# Substitutions in a minibinder against an N-acetyltransferase

The target is an N-acetyltransferase from Micrococcales, or possibly one domain of it. The binder is a 93-residue miniprotein.

Target sequence: MEITVVHDPDLELFEARSSAGDRVGDVTYRRDGDVWDLVGTHVPPELGGRGIASAMLRDVLAQIRAVDGKVRPTCPFVVAYLDRHPDEATRV

Starting binder: NLLRRRRERRYRVREFEYYIVVEGDKVTLTVISGNFSDTFDDEVDPDEILELLIDIYLAARGGNSEEDEEDIEAIREIVRELREAIEELRRRQ

Co-folded model of the target and the binder:
Amino acid sequence: MEITVVHDPDLELFEARSSAGDRVGDVTYRRDGDVWDLVGTHVPPELGGRGIASAMLRDVLAQIRAVDGKVRPTCPFVVAYLDRHPDEATRV
Amino acid sequence: NLLRRRRERRYRVREFEYYIVVEGDKVTLTVISGNFSDTFDDEVDPDEILELLIDIYLAARGGNSEEDEEDIEAIREIVRELREAIEELRRRQ
């Protein structure tokens, strides 16, 4: 499944949407300057499966890199992901 | 009534809750904590699910201890139950 990840700075989250436009997940964060503390990763039960959480996070990390952001991984899924893919973020 | 039968098994390891749901011709595993949730369907390889669940558990714990080994074995049992549910579903066909 292809997804599009849209940043909503007012809600402090990134929202993943399917090609049909349905919400399929989100990553929530808190900002401290250039540090993005990724605090939650959620994929609803009816839309789970086949690595949506990983694909969503990969896109989120790319968007943070594009603005020279740093990542603090508070969410355990993000910790596990960055342990396996250390080059996808500047981790703090 | 075969059309609407839904069975749910519920497990907990530390702050993580796990739900195995069998409904109709589908089996899913849902993992929930305060800051993480995801659902895996029966098309995902249970061995890949196990590796991910162990990695997430260890990341939340910050290390290994004797208590971690018991928790990891509990996670292995949950994934074993998932595999058995998938096999049972296949036998109905």
């Amino acid at each position: 499944m292809e997804i599009t990840v849209v940043h909503d700075p007012d809600l402090e989250l990134f929202e993943a949407r399917s090609s049909a436009g349905d919400r399929v997940g989100d990553v929530t964060y808190r900002r401290d300057g250039d540090v993005w503390d990724l605090v939650g990763t959620h994929v609803p039960p009816e839309l789970g499966g086949r690595g949506i959480a990983s694909a969503m996070l990969r896109d989120v990390l790319a968007q943070i890199r594009a603005v020279d952001g740093k990542v603090r991984p508070t969410c355990p899924f993000v910790v596990a992901y960055l342990d396996r893919h250390p080059d996808e973020a500047t981790r703090v | 009534n075969l059309l609407r039968r839904r069975r749910e098994r519920r497990y907990r390891v530390r702050e993580f809750e796990y739900y195995i749901v069998v409904e109709g011709d589908k089996v899913t595993l849902t993992v929930i904590s305060g800051n993480f949730s995801d659902t895996f369907d029966d098309e995902v390889d249970p061995d890949e699910i196990l590796e991910l669940l162990i990695d997430i558990y260890l990341a939340a714990r910050g290390g290994n201890s004797e208590e971690d080994e018991e928790d990891i074995e509990a996670i292995r049992e949950i994934v074993r139950e998932l595999r058995e549910a998938i096999e049972e579903l296949r036998r109905r066909q």

The target's site includes a strand from V39 to V43, a loop carrying P45, G48 and G49, and a helix bearing R50. Nearby, T74 and C75 lead into a helix with P76, F77, V79, A80 and R84. Every structure and outcome here is a model's prediction, untested in the lab.

Each mutant is built on the running best, initially the starting binder. Substitutions are always in the binder.

## D55F

What happens when helical D55, which forms a salt bridge with the target's R84, becomes phenylalanine? Predicted binding weakens sharply, and the model cannot place the binder with confidence. Phenylalanine has no charge to pair with arginine, so losing the bridge is a likely cause, though the added bulk may also matter.

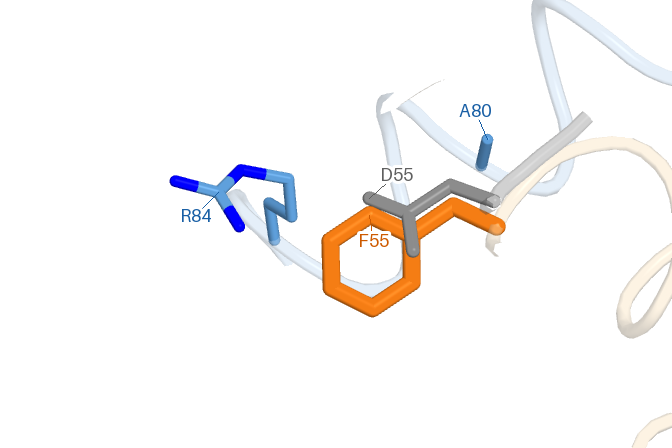
D55F near the target's A80 and R84, with the old side chain in gray, the new one in orange and target residues in blue. In every panel, a dashed line is a polar contact in that particular model; the description keeps to bonds found in a majority of the models.

## A60M

A60, on the same binder helix, rests against the target's P76. What does methionine do here? It is predicted to weaken binding, and no reliable pose emerges. Alanine lets a helix approach a surface closely, and a longer side chain may hold it away.

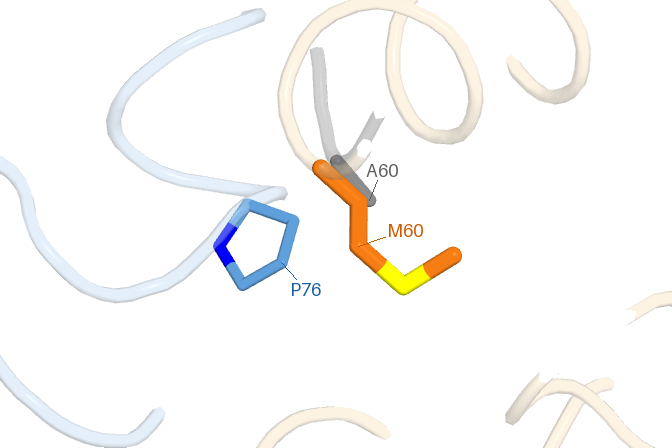
A60M beside the target's P76.

## A59K

How does lysine fare in place of A59, which touches the target's P76 and V79? Binding is predicted to weaken greatly, leaving the binder's position uncertain. A long, charged side chain probably suits this close, nonpolar contact poorly.

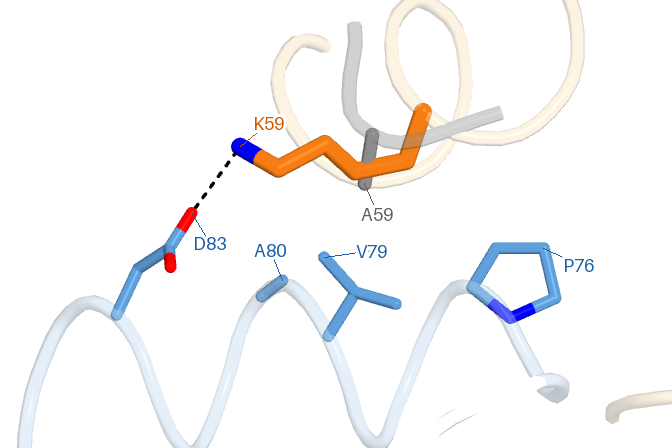
A59K with the target's P76, V79, A80 and D83.

## D41E

The binder's D41, on a strand, only grazes the target's G49. What does one more methylene do? The model predicts weaker binding and finds no convincing arrangement. The charge is unchanged, and so faint an original contact does not explain the loss.

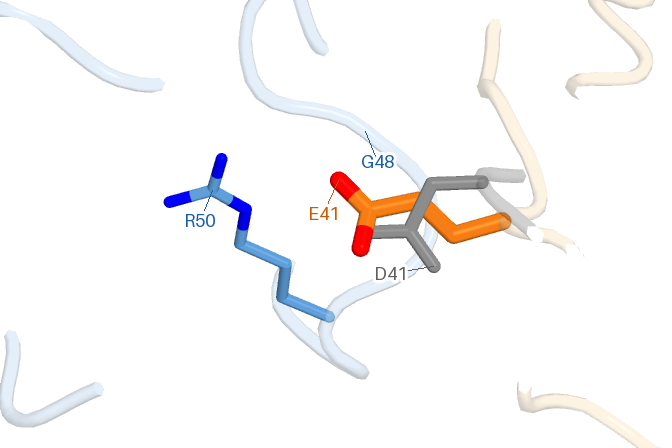
D41E near the target's G48 and R50.

## N35M

In a binder loop, N35 makes a backbone hydrogen bond with the target's T41. What if it becomes methionine? This substitution is predicted to strengthen binding, and the mutant becomes the running best. M35 keeps the backbone bond and also reaches the target's T74, C75 and P76. Its flexible, nonpolar side chain seems to cover a surface that asparagine left unused.

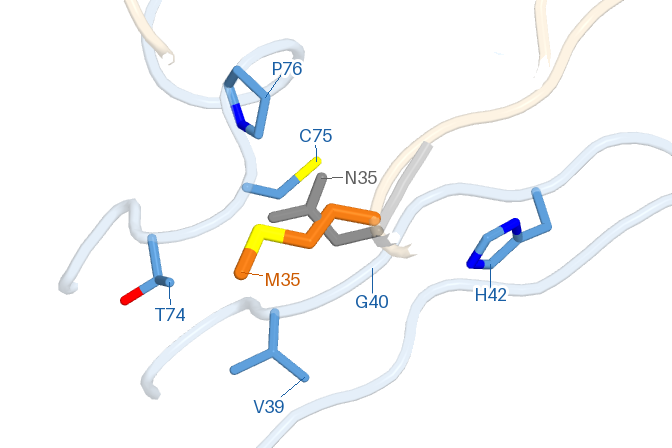
N35M with the target's V39, G40, H42, T74, C75 and P76.

## G34P and F36Y

The binder's G34 hydrogen-bonds through its backbone to the target's H42, while F36 lies against the target's T41 and F77. What comes of proline and tyrosine together? Predicted binding strengthens, so both join N35M in the running best. P34 retains the H42 bond, and Y36 stays against F77 but loses the T41 contact. Proline might stiffen the loop, or tyrosine's hydroxyl might suit a partly exposed spot, but this mutant cannot separate their effects.

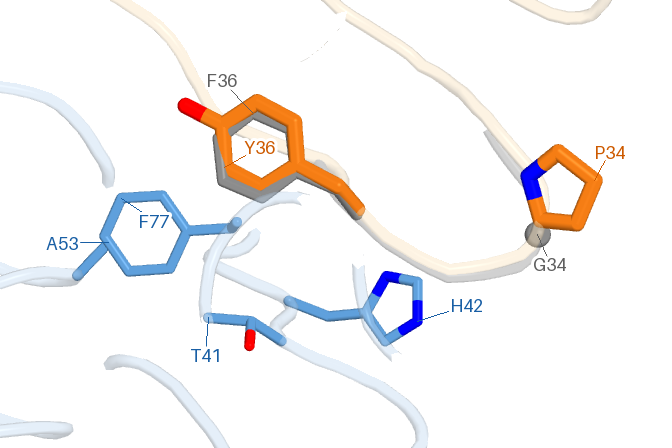
G34P and F36Y with the target's T41, H42, A53 and F77.

## S37Y

The binder's S37 pairs backbone to backbone with the target's T41 and V43, and also hydrogen-bonds to H42. How does tyrosine compare? It is predicted to weaken binding severely. The backbone pairing survives and the ring meets the target's H42 and P45, but the hydrogen bond to H42 disappears. The added surface apparently cannot replace a small, well-placed hydroxyl.

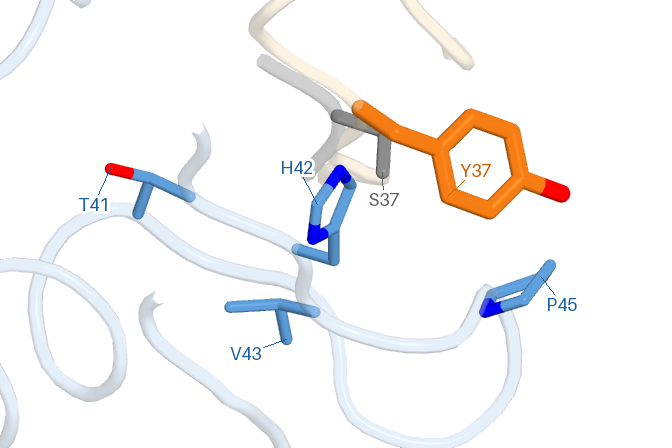
S37Y with the target's T41, H42, V43 and P45.

## Y36V

What follows when Y36, the binder's ring against the target's F77, becomes valine? Computed binding drops steeply, with no dependable pose. Valine generally suits strands, but is probably too short to fill the space that phenylalanine and tyrosine both occupy beside F77.

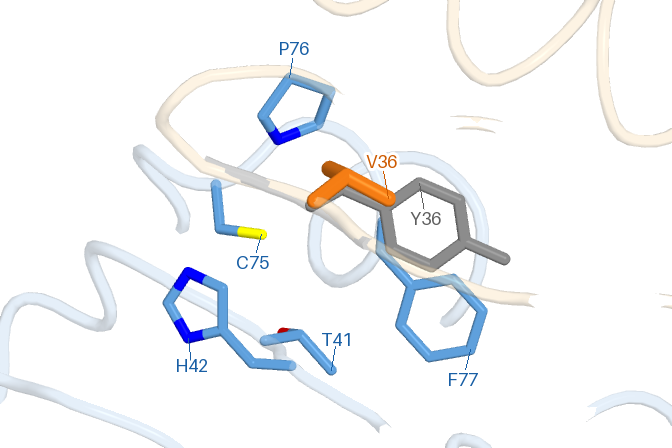
Y36V with the target's T41, H42, C75, P76 and F77.

## V21T

V21, on another binder strand, has no lasting contact with the target. Does threonine make a difference? Predicted binding is about the same, and the running best stands. T21 also stays clear of the target, and its similar shape may explain the tolerance. Elsewhere, the binder's T39 loses its contact with the target's P45, at no evident cost.

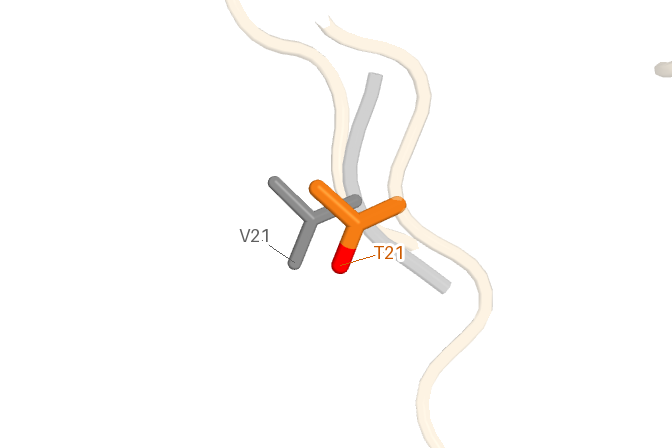
V21T, with no target residue close enough to draw.

## R14G

What about glycine for R14, a binder loop residue that makes no consistent target contact? The prediction hardly moves, and the substitution is not kept. Glycine makes no contact either, suggesting that this side chain matters little to the interface.

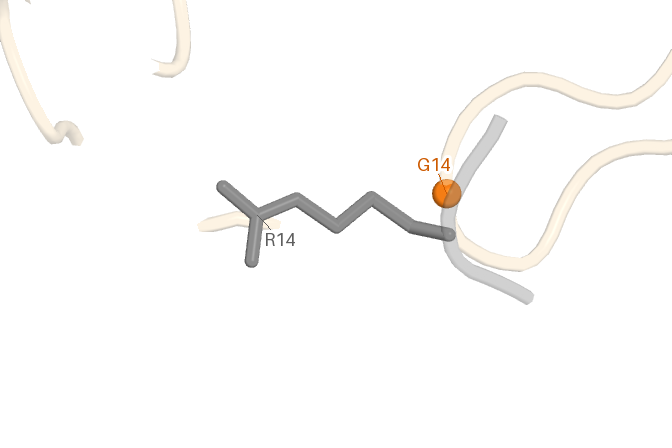
R14G, with no target residue near enough to show.

## P34E

The binder's P34 bonds to the target's H42 through its backbone. What changes with glutamate? Binding is predicted to stay roughly level, so proline remains. E34 makes the same bond, which suggests that proline's rigidity is not essential.

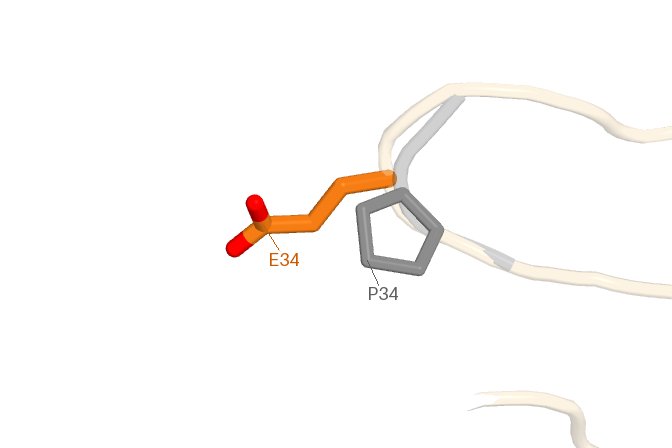
P34E, with no target residue within drawing range.

## P34D

And what if P34, with its backbone bond to the target's H42, becomes the shorter aspartate? Again the predicted strength is essentially unchanged, and the running best keeps proline. The bond now appears with glycine, proline, glutamate and aspartate, so this position seems to work through its backbone. That hints, without proof, that F36Y drove the earlier joint gain.

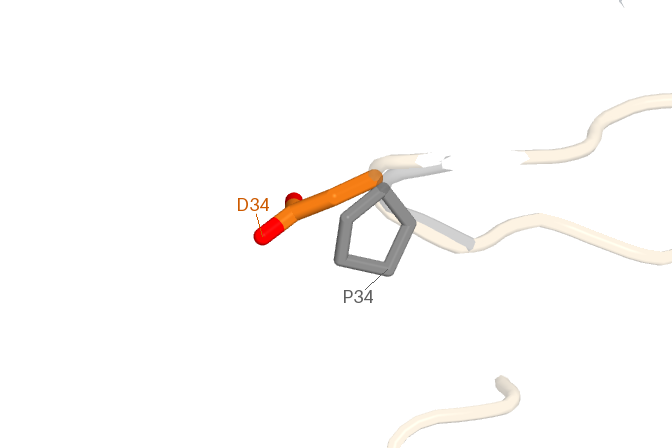
P34D, with no target residue drawn nearby.

## S37A

How does alanine do in place of S37, which bonds to the target's H42 and to the backbone of T41 and V43? The model predicts much weaker binding. A37 preserves the backbone pairing and touches H42, but lacks the hydroxyl to bond with it. Both a larger and a smaller replacement lose that bond and fare badly, pointing to the bond as the likely reason serine is favored.

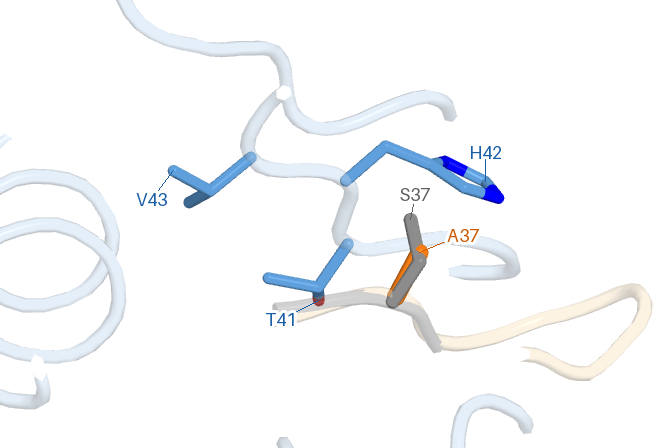
S37A with the target's T41, H42 and V43.

## I56L and A59W

On the binder's helix, I56 contacts the target's P76 and F77, and A59 contacts P76 and V79. What do leucine and tryptophan do together? They are predicted to weaken binding greatly, and the binder has no trustworthy placement. Crowding by tryptophan would fit the result for A59K, but leucine's different branching could also contribute.

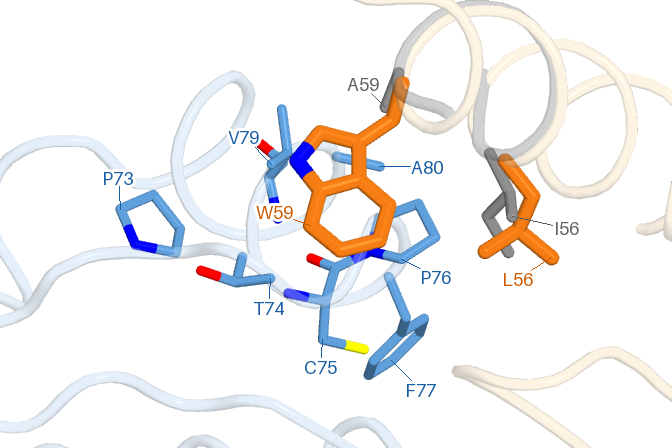
I56L and A59W laid onto the earlier design's pose, with the target's P73 through F77, V79 and A80.

## Y18F and M35S

The binder's Y18 makes no regular target contact, while M35 bonds to the backbone of the target's T41 and covers T74, C75 and P76. How do phenylalanine and serine fare as a pair? Predicted binding falls a long way. F18 remains off the interface. S35 keeps the backbone bond but gives up the other contacts, and the binder's S37 loses its bond to the target's H42. Given the gain from N35M, losing methionine is the likelier cause, although Y18F is not tested alone.

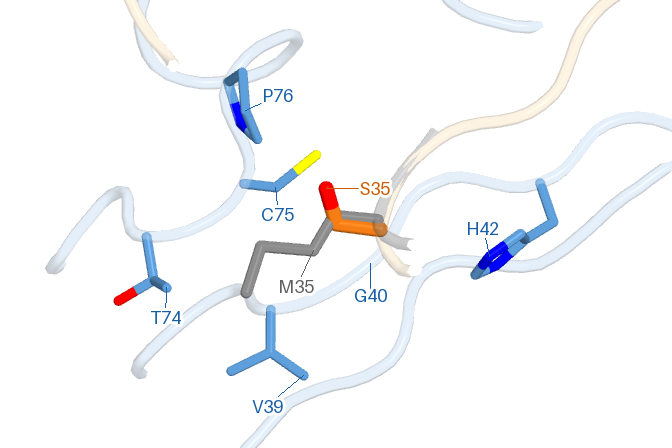
M35S with the target's V39, G40, H42, T74, C75 and P76.

## V44D

In the running best, the binder's loop residue V44 has no persistent target contact. What does aspartate do there? It is predicted to strengthen binding, and this mutant becomes the running best. D44 merely brushes the target's G49, too little to explain the gain. A negative charge may suit the neighborhood of the target's R50, but D44 shows no salt bridge to it.

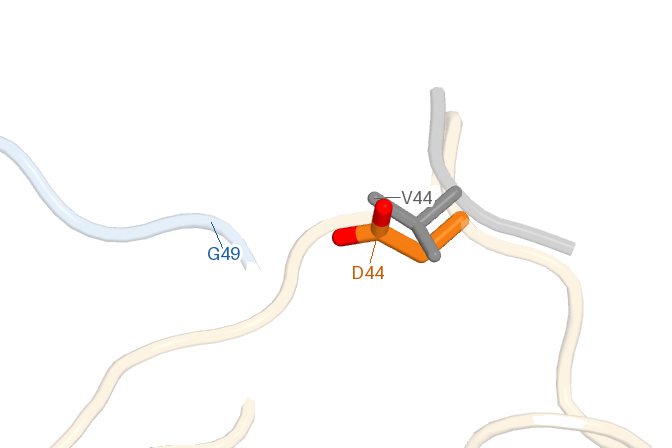
V44D near the target's G49.

## What this target wants from a binder

The overall best design carries G34P, N35M, F36Y and V44D. It has a confidently modelled interface and is predicted to bind much more strongly than the starting binder.

Final binder: NLLRRRRERRYRVREFEYYIVVEGDKVTLTVISPMYSDTFDDEDDPDEILELLIDIYLAARGGNSEEDEEDIEAIREIVRELREAIEELRRRQ

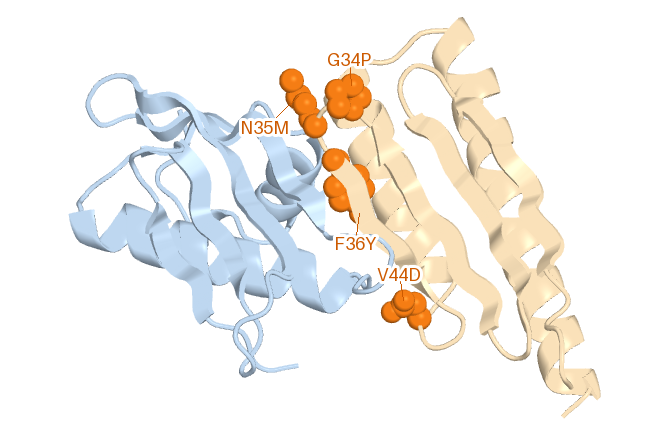
The final complex, with the target in pale blue, the binder in pale orange and the side chains that differ from the start as orange spheres.

The predictions favor a binder that pairs its backbone with the target's strand, using positions 35 and 37 to meet T41 and V43. The binder's T39 extends the hydrogen bonding to the target's P45 and G49. Along this stretch, they favor a long nonpolar side chain at 35 to reach the target's T74 and P76, an aromatic ring at 36 against F77, and serine at 37 to bond with H42. Position 34 accepts varied side chains.

On the binder's helix, L52 and I56 give nonpolar cover to the target's F77, while small alanines at 59 and 60 sit close to P76. Acidic residues flank them, with the binder's E48 pairing with the target's R50 and D55 with R84. Aspartate is also favored at binder positions 41 and 44, for less clear reasons.

The predictions argue against adding bulk at binder positions 59 and 60, shortening the side chains at 35 or 36, removing the serine at 37, or trading the charge at 55 for a hydrophobic ring.